How does an antibody grip a surface where oily side chains sit right beside charged ones? That is the problem posed by this bacterial RelE/ParE family toxin, from a type II toxin-antitoxin system. The site spans strands and helices, mixing leucines and phenylalanines with arginines and acidic residues.

Target sequence: MSRSLAFRRQARQEFDAAGDWYERERSGLGQAFLAEVERVLQRVVSNPEAFPEVLEGIRKAVIKRFPYCLYFRIRGEVIVVLAVFHSARNPAVWRTRK

Starting antibody Fv: VH: QVQLQQSGPRLVRPSQTLSLTCAISGDSINNANNQWSWIRQSPSRGLEWLGRTFAAVEPVNDYAVSVKSRITVNPDTSRNQFTLQLNSVTPEDTALYYCAREKQASRLFSRIIDYWGQGTLVTVSS VL: QSALTQPASVSGSPGQSITISCTGTSSNPWLINYISWYQQHPDKAPKVLLYEVNKRPSGVSSRFSGSKSGNTASLTISGLQAEDQADYHCSSGSTWSPGVFGGGTKLTVL

The two are predicted to dock like this:
Amino acid sequence: MSRSLAFRRQARQEFDAAGDWYERERSGLGQAFLAEVERVLQRVVSNPEAFPEVLEGIRKAVIKRFPYCLYFRIRGEVIVVLAVFHSARNPAVWRTRK
Amino acid sequence: QVQLQQSGPRLVRPSQTLSLTCAISGDSINNANNQWSWIRQSPSRGLEWLGRTFAAVEPVNDYAVSVKSRITVNPDTSRNQFTLQLNSVTPEDTALYYCAREKQASRLFSRIIDYWGQGTLVTVSS
Amino acid sequence: QSALTQPASVSGSPGQSITISCTGTSSNPWLINYISWYQQHPDKAPKVLLYEVNKRPSGVSSRFSGSKSGNTASLTISGLQAEDQADYHCSSGSTWSPGVFGGGTKLTVL
Repeated sequence: MSRSLAFRRQARQEFDAAGDWYERERSGLGQAFLAEVERVLQRVVSNPEAFPEVLEGIRKAVIKRFPYCLYFRIRGEVIVVLAVFHSARNPAVWRTRK
Repeated sequence: QVQLQQSGPRLVRPSQTLSLTCAISGDSINNANNQWSWIRQSPSRGLEWLGRTFAAVEPVNDYAVSVKSRITVNPDTSRNQFTLQLNSVTPEDTALYYCAREKQASRLFSRIIDYWGQGTLVTVSS
Repeated sequence: QSALTQPASVSGSPGQSITISCTGTSSNPWLINYISWYQQHPDKAPKVLLYEVNKRPSGVSSRFSGSKSGNTASLTISGLQAEDQADYHCSSGSTWSPGVFGGGTKLTVL
């Protein structure tokens, strides 16, 4: 059973910024990034417990084709994306997000 | 079977707050598959998406940049309804206001607006 | 000022095919991937005709079809009928982004 998806505002802003950055680097690359994130999130909503918990209640999904990670929380029937972060960034930035 | 029934005043004075209510029947505001939005329509600007709430996950709201500083969309789960508040209105806020249901389509990122309220024509004038 | 641009009006005769365009900005080509189309008759709320560029909800005639090329989505109405006279709105938005509507297109059936 698939859950629904929601983005916190900060995660949405991070996702937009990443996509815009890739599209400026090369036409079509931002679209490829969006498609890869959608593909990974489809696996997350289908089986969120398969993704490792990296902080209390927060799970991580790696975007292998791009140097980004998704951080999410399960809230009942909804997967809440808390952060869309470049792999090298300090996770302290999103740790207080709920 | 799903119906969205709107209510609220049709005349609002400039600088006041426009408040509208949308009552839901045939579905629950807490249904995790659906989000609940307000859209307005005027001759000069056509259809304008204003904002939405996802009542199943608190607080998750999205607002259009053009109204972000003045708008609030609030769910009321006990009454199975949601409201629009638009502060500091001017005559340019005169429009036909709709509430609507947003449903996830077949792609994870895609959404449809599949049910609309009856519309409420709100006039902002002295 | 919308991120989606539509012609203000189009016209056609019964039996003809017509196409209504919806063009996004060149900086956001992904807006076109999530285009929906809504039909609106006078004094009525809009009704979804197409979603995800070219998919039809149950009950929508196969005379309505959609496509995209580059940064432009298109709604095509084949076998034009008098009842098709209405306003047509394109819209984009996703689970992660706010919604947006084009300016709308008035279709006149001659």

All structures and binding effects here are predicted by computation, not measured in a lab. Numbering runs sequentially along each chain and follows no antibody scheme. Each variant is built on the template, meaning the best design so far, and replaces it only by improving on it.

## Variant 1

Heavy-chain Phe54 rests on target Ala6 and Val78, heavy-chain Leu108 on target Leu5, Leu41 and Val45, and light-chain Asn33 hydrogen-bonds to target Gln31. With heavy-chain p.Phe54Ile + p.Leu108Asp + light-chain p.Asn33Pro, would the modelled complex be more or less stable?

Result: Far less stable. Ile54 keeps only target Ala6, while Asp108 and Pro33 make no lasting contact. A charge facing hydrophobic residues is probably costly, but any of these mutations could contribute.

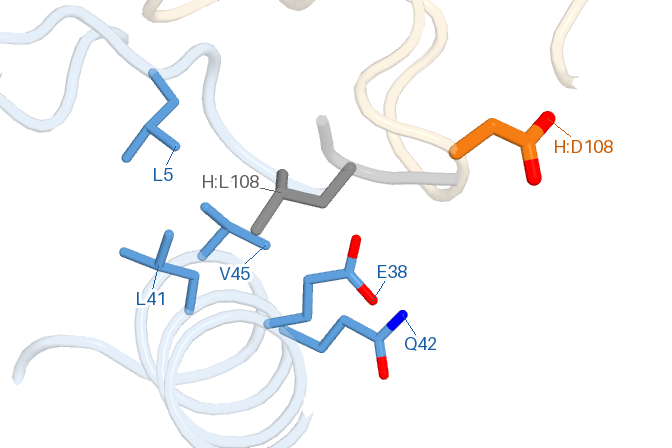
Heavy-chain p.Leu108Asp, old side chain gray and new orange, with target Leu5, Leu41 and Val45 in blue. Each close-up shows one of several predicted models, with close polar atoms joined by dashes; the text goes by what most predictions agree on, which may be fewer bonds.

## Variant 2

The backbone of heavy-chain Ala32 hydrogen-bonds to target Ser4. Would swapping the template for p.Ala32Ser improve predicted binding?

Result: No, it's a lateral change. Serine keeps the bond, as befits an interaction made through the backbone.

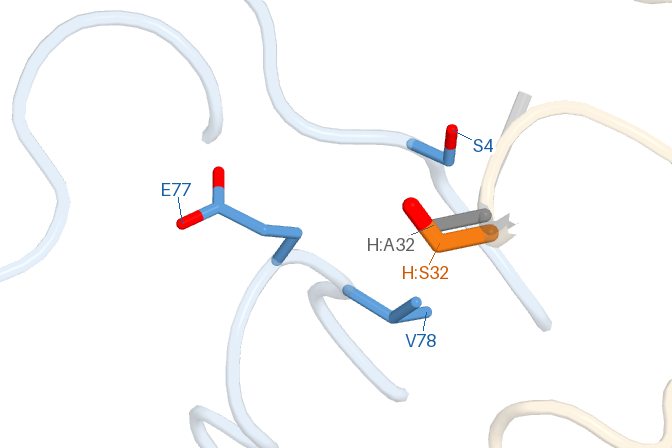
Heavy-chain p.Ala32Ser with target Ser4, Glu77 and Val78.

## Variant 3

Heavy-chain Phe109 nestles among target Leu5, Phe7, Phe15, Val37, Glu38 and Leu41. Is p.Phe109Val a predicted downgrade?

Result: Yes, a downgrade. Valine only grazes target Leu5, Glu38 and Leu41, and seems too short to fill this pocket.

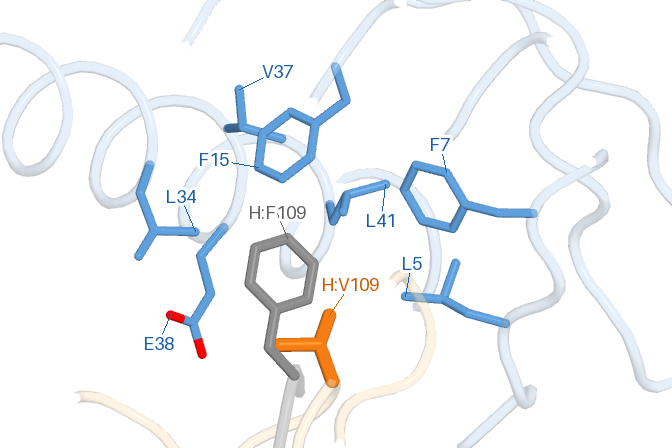
Heavy-chain p.Phe109Val with target Phe7, Phe15 and Leu41.

## Variant 4

Heavy-chain p.Phe109Tyr adds a hydroxyl to the ring in that same pocket. Which is predicted to bind more tightly, variant or template?

Result: The template, by far. The variant cannot be placed reliably, so its contacts offer no explanation. Burying a hydroxyl may be the cost.

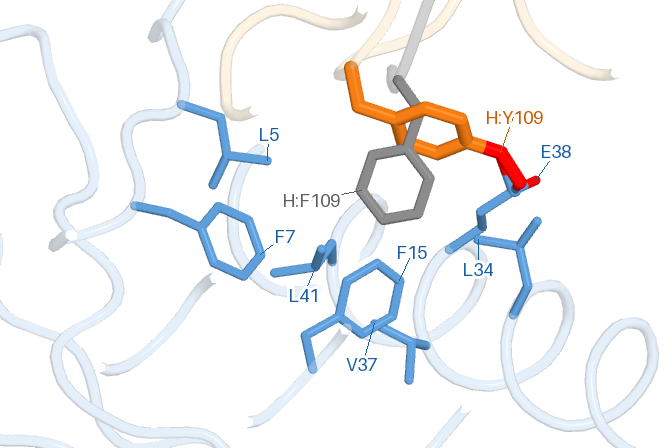
Heavy-chain p.Phe109Tyr with target Phe7, Phe15 and Glu38.

## Variant 5

Heavy-chain Leu108 meets target Leu5, Leu41 and Val45. Light-chain Trp30 covers target Asp20, Gly30 and Leu34, and light-chain Trp96 target Phe7, Phe15, Asp16 and Leu34. Should we expect heavy-chain p.Leu108Trp + light-chain p.Trp30Gly + p.Trp96Phe to leave binding intact, or change it?

Result: Change it, much for the worse. Phe96 still reaches the target's phenylalanines, but Gly30 loses contact, Trp108 lies against target Gln42, and the antibody shifts. Too much bulk at 108 and too little at 30 may both matter.

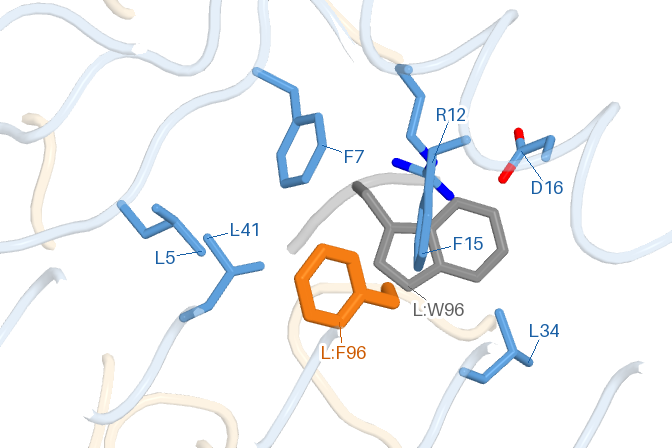
Light-chain p.Trp96Phe with target Phe7, Arg12 and Phe15.

## Variant 6

Heavy-chain Asn33 hydrogen-bonds to target Ser4. Would p.Asn33Leu make the modelled complex more or less stable?

Result: About equally stable. Leucine merely brushes that serine, suggesting the bond contributes little.

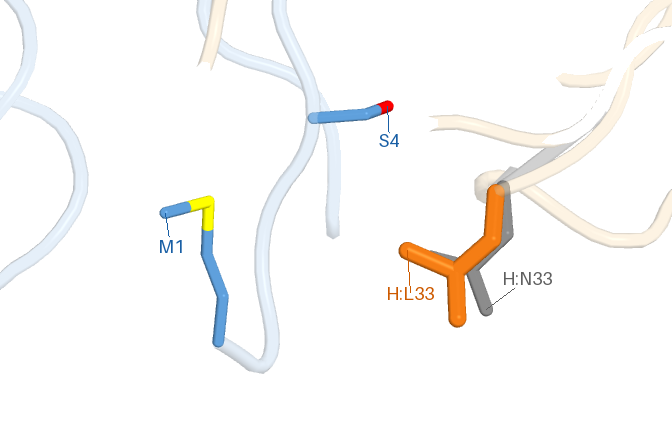
Heavy-chain p.Asn33Leu with target Met1 and Ser4.

## Variant 7

Heavy-chain p.Phe109His replaces the ring lying against target Phe7, Phe15 and Leu41. Would this swap improve predicted binding?

Result: No, a large setback. No trustworthy structure emerges, though a polar ring plausibly suits the oily pocket poorly.

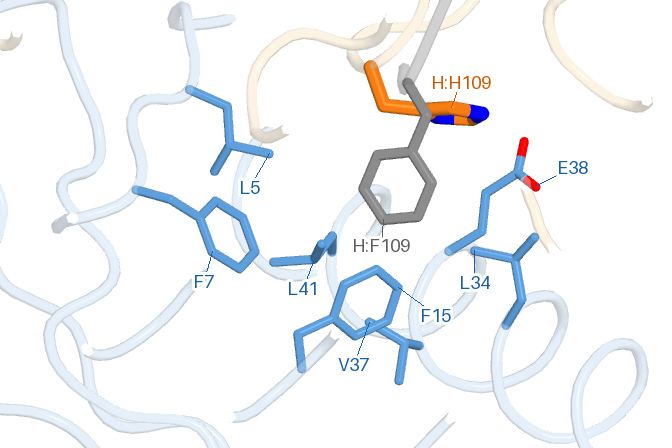
Heavy-chain p.Phe109His with target Phe7, Phe15 and Leu41.

## Variant 8

Heavy-chain Gln35 skims target Leu5, while heavy-chain Leu108 and Phe109 occupy the hydrophobic patch around target Leu41. Is p.Gln35Tyr + p.Leu108Val + p.Phe109Leu a predicted downgrade?

Result: No, an upgrade, and the new template. Val108 contacts target Leu5, Leu41, Gln42 and Val45, Leu109 reaches target Phe7, Phe15 and Glu38, and Tyr35 touches the target only lightly. Light-chain Tyr34 also gains a hydrogen bond to target Glu38. The smaller hydrophobic pair may seat the loop better, but no single mutation can take the credit.

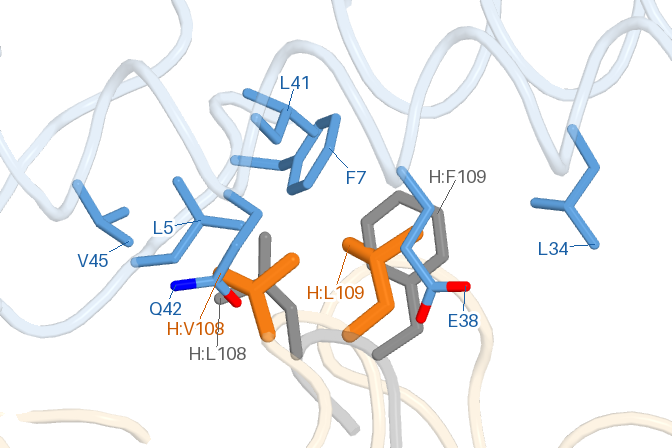
Heavy-chain p.Leu108Val + p.Phe109Leu with target Leu5, Phe7, Glu38 and Leu41.

## Variant 9

Light-chain Trp30 now lies over target Gly19 and Leu34. Which has the tighter computed binding, p.Trp30Gly or the template?

Result: The template does. Glycine scarcely reaches target Leu34, and light-chain Tyr34 loses its packing there too. The broad indole ring probably supplies useful cover.

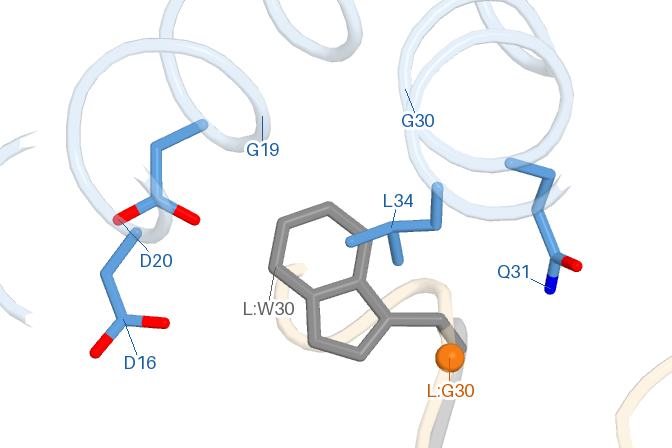
Light-chain p.Trp30Gly with target Gly19, Asp20 and Leu34.

## Variant 10

Heavy-chain Gln104 makes glancing contact with target Ser4 and Leu5. Should we expect p.Gln104Lys to preserve binding, or change it?

Result: Change it, for the better, so Lys104 joins the template. It only grazes target Ser2, Arg3 and Ser4, which hardly explains the gain. Elsewhere, heavy-chain Val57 and Asp62 pick up packing against target Val80 and Arg12, respectively.

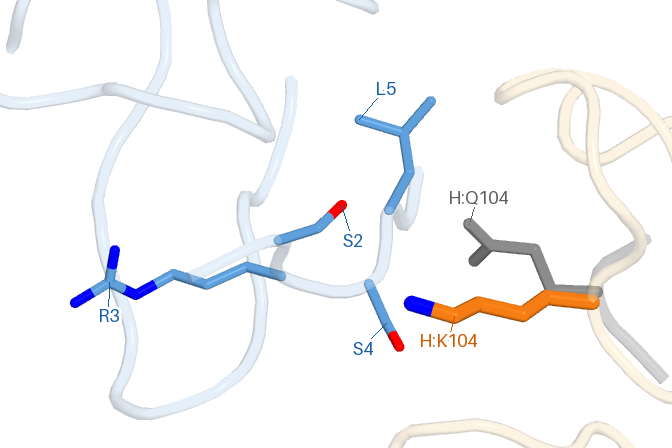
Heavy-chain p.Gln104Lys with target Ser2, Arg3, Ser4 and Leu5.

## Variant 11

Heavy-chain Asn33 still bonds to target Ser4. If p.Asn33Arg went in, would the predicted complex be more or less stable?

Result: About equally stable. Arginine keeps that hydrogen bond and adds another to the backbone of target Ser2. Competition from water may leave such bonds worth little.

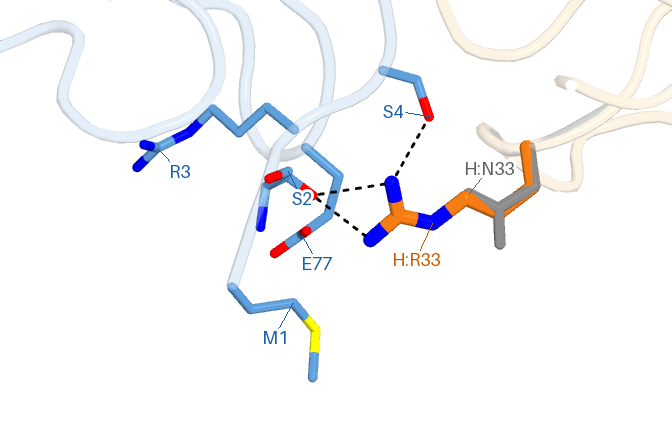
Heavy-chain p.Asn33Arg with target Ser2 and Ser4.

## Variant 12

Heavy-chain Leu109 contacts target Phe7, Phe15 and Glu38. Light-chain Ser26 brushes target Glu23, and light-chain Trp30 covers target Gly19, Gly30 and Leu34. Would heavy-chain p.Leu109Tyr + light-chain p.Ser26Lys + p.Trp30Thr improve predicted binding?

Result: No, a large setback. Tyr109 trades the phenylalanines for hydrogen bonds to the target backbone at Leu34 and Glu38. Thr30 keeps only target Leu34, and Lys26 finds no steady partner. Lost hydrophobic packing is the likely cause, though the mutations cannot be separated.

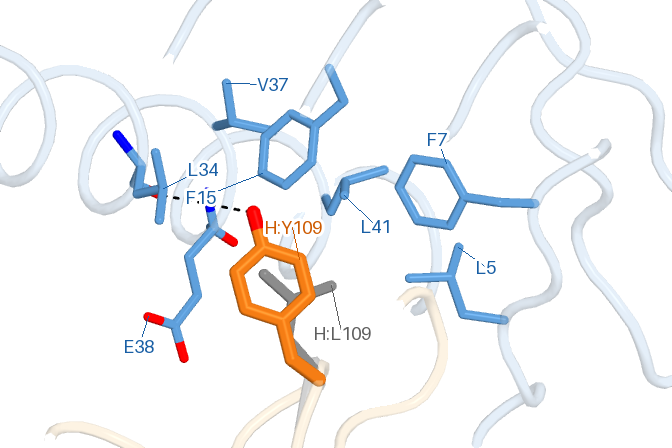
Heavy-chain p.Leu109Tyr with target Phe7, Phe15, Leu34 and Glu38.

## Variant 13

Heavy-chain Pro59 just reaches target Arg8. Should p.Pro59Asp count as a predicted downgrade?

Result: No, an upgrade, and Asp59 is carried forward. Its own contact stays marginal, but heavy-chain Glu58 gains a salt bridge to target Arg75 and heavy-chain Val60 settles on target Ala6. Negative charge may suit this arginine-rich area, or removing proline may let the loop adjust.

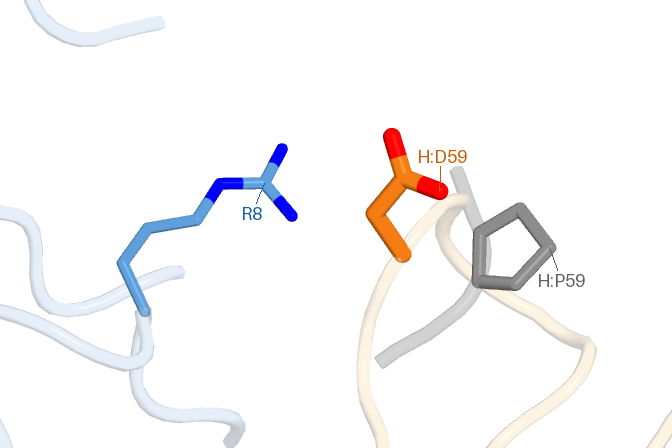
Heavy-chain p.Pro59Asp with target Arg8.

## Variant 14

Heavy-chain Asn33 and Lys104 hydrogen-bond to target Ser4 and the Ser2 backbone, respectively, while light-chain Thr95 touches target Leu5 and Phe7. Which is predicted to bind more tightly, the template or heavy-chain p.Asn33Phe + p.Lys104Tyr + light-chain p.Thr95Val?

Result: The template. Phe33 rests on target Arg3, Ser4 and Glu77, but Tyr104 disengages and Val95 keeps only target Leu5. The antibody shifts, and heavy-chain Arg107 loses its salt bridge to target Glu38. Together these losses probably outweigh the new packing.

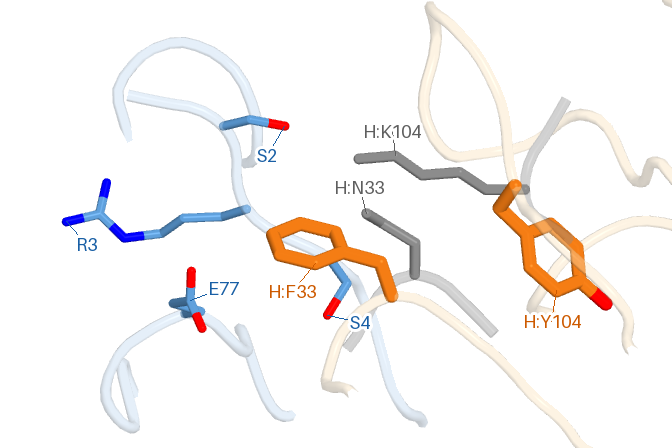
Heavy-chain p.Asn33Phe + p.Lys104Tyr with target Ser2, Arg3, Ser4 and Glu77.

## Variant 15

Heavy-chain Asn61 bonds through its backbone to target Arg12, heavy-chain Arg107 pairs with target Glu38, and heavy-chain Leu109 occupies the pocket. Should we expect p.Asn61Ser + p.Arg107Leu + p.Leu109Arg to leave binding intact, or change it?

Result: Change it, much for the worse. Ser61 and Leu107 make little or no contact. Arg109 takes over the salt bridge but abandons target Phe7, Phe15 and Leu41, probably a poor trade, although the other mutations may share the blame.

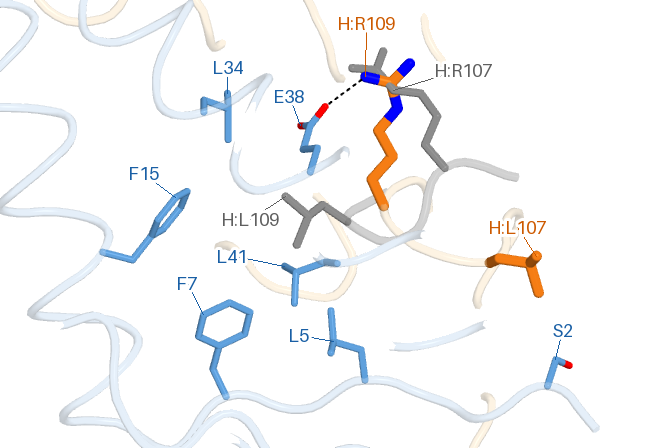
Heavy-chain p.Arg107Leu + p.Leu109Arg with target Phe7, Phe15 and Glu38.

## Variant 16

Light-chain Trp96 leans on target Phe7, Phe15 and Leu34 and hydrogen-bonds to target Asp16. Would p.Trp96Glu make the computed complex more or less stable?

Result: About equally stable. Glutamate lies against target Phe7, Arg12 and Phe15, close to the like charge of target Asp16. Retained packing and the nearby arginine may offset that repulsion.

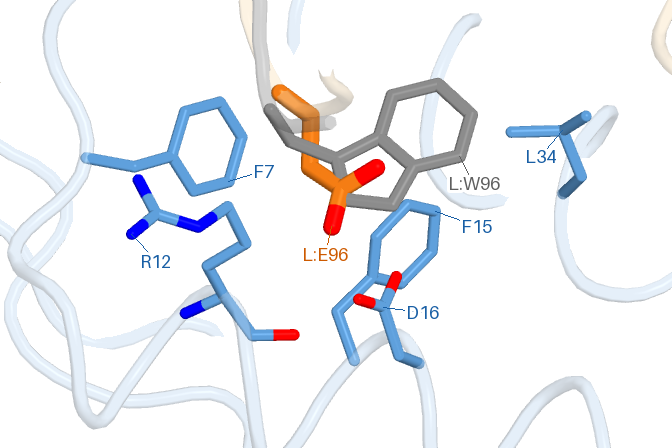
Light-chain p.Trp96Glu with target Phe7, Arg12, Phe15 and Asp16.

## Variant 17

Heavy-chain Phe54 covers target Ala6 and Val78, heavy-chain Asn61 bonds to target Arg12, and heavy-chain Leu109 sits in the pocket. Would switching to p.Phe54Asn + p.Asn61Glu + p.Leu109Phe improve predicted binding?

Result: No, a setback. Glu61 adds a salt bridge to target Arg9 and Phe109 contacts more of the pocket. However, Asn54 loses its hold, and heavy-chain Glu58 loses salt bridges to target Arg8 and Arg75. The losses along the target's strands may dominate.

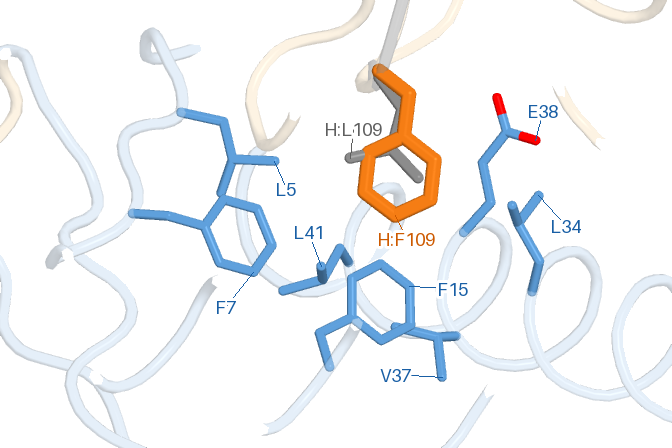
Heavy-chain p.Leu109Phe with target Phe7, Phe15, Val37 and Leu41.

## Variant 18

Heavy-chain Val60 sits against target Ala6. Is p.Val60Tyr a predicted downgrade?

Result: No, essentially a lateral move. Tyrosine adds packing against target Phe7 and a hydrogen bond to its backbone. Losses elsewhere, including the salt bridge from heavy-chain Glu58 to target Arg8, may cancel the benefit.

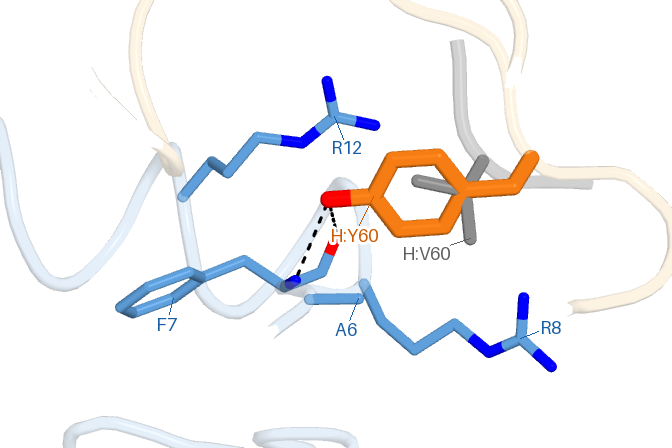
Heavy-chain p.Val60Tyr with target Ala6, Phe7 and Arg8.

## What this target wants

The best design is variant 13, carrying heavy-chain p.Gln35Tyr + p.Pro59Asp + p.Gln104Lys + p.Leu108Val + p.Phe109Leu. It is predicted to be a far better binder than the start.

Final sequence: VH: QVQLQQSGPRLVRPSQTLSLTCAISGDSINNANNYWSWIRQSPSRGLEWLGRTFAAVEDVNDYAVSVKSRITVNPDTSRNQFTLQLNSVTPEDTALYYCAREKKASRVLSRIIDYWGQGTLVTVSS VL: QSALTQPASVSGSPGQSITISCTGTSSNPWLINYISWYQQHPDKAPKVLLYEVNKRPSGVSSRFSGSKSGNTASLTISGLQAEDQADYHCSSGSTWSPGVFGGGTKLTVL

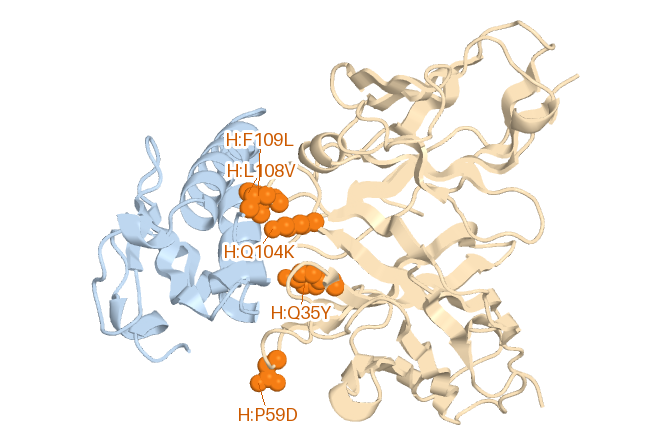
The final complex, target pale blue and binder pale orange, with side chains that differ from the start as orange spheres.

The predictions favor a hydrophobic center. Heavy-chain 109 needs a nonpolar side chain long enough to reach target Phe7 and Phe15, such as leucine or phenylalanine, with valine or leucine beside it at 108. The best design combines heavy-chain Leu109 with Val108 and Tyr35. On the flanks, the predictions favor keeping light-chain Trp30 over target Leu34 and, judging only from combined mutations, heavy-chain Phe54 over target Ala6 and Val78.

Around that center, the favored design pairs heavy-chain Arg107 and light-chain Tyr34 with target Glu38, turns heavy-chain Glu58, Asp59 and Asp62 toward the target's arginines, and places heavy-chain Lys104 near the target's N-terminus. Heavy-chain 32, 33 and 60 and light-chain 96 tolerate the single mutations tried, without gain.

The predictions argue against short or polar side chains at heavy-chain 109, against stripping the ring from light-chain 30 and, less directly, against charge or great bulk at heavy-chain 108. They reward a good hydrophobic fit at the center more than extra hydrogen bonds at the edge.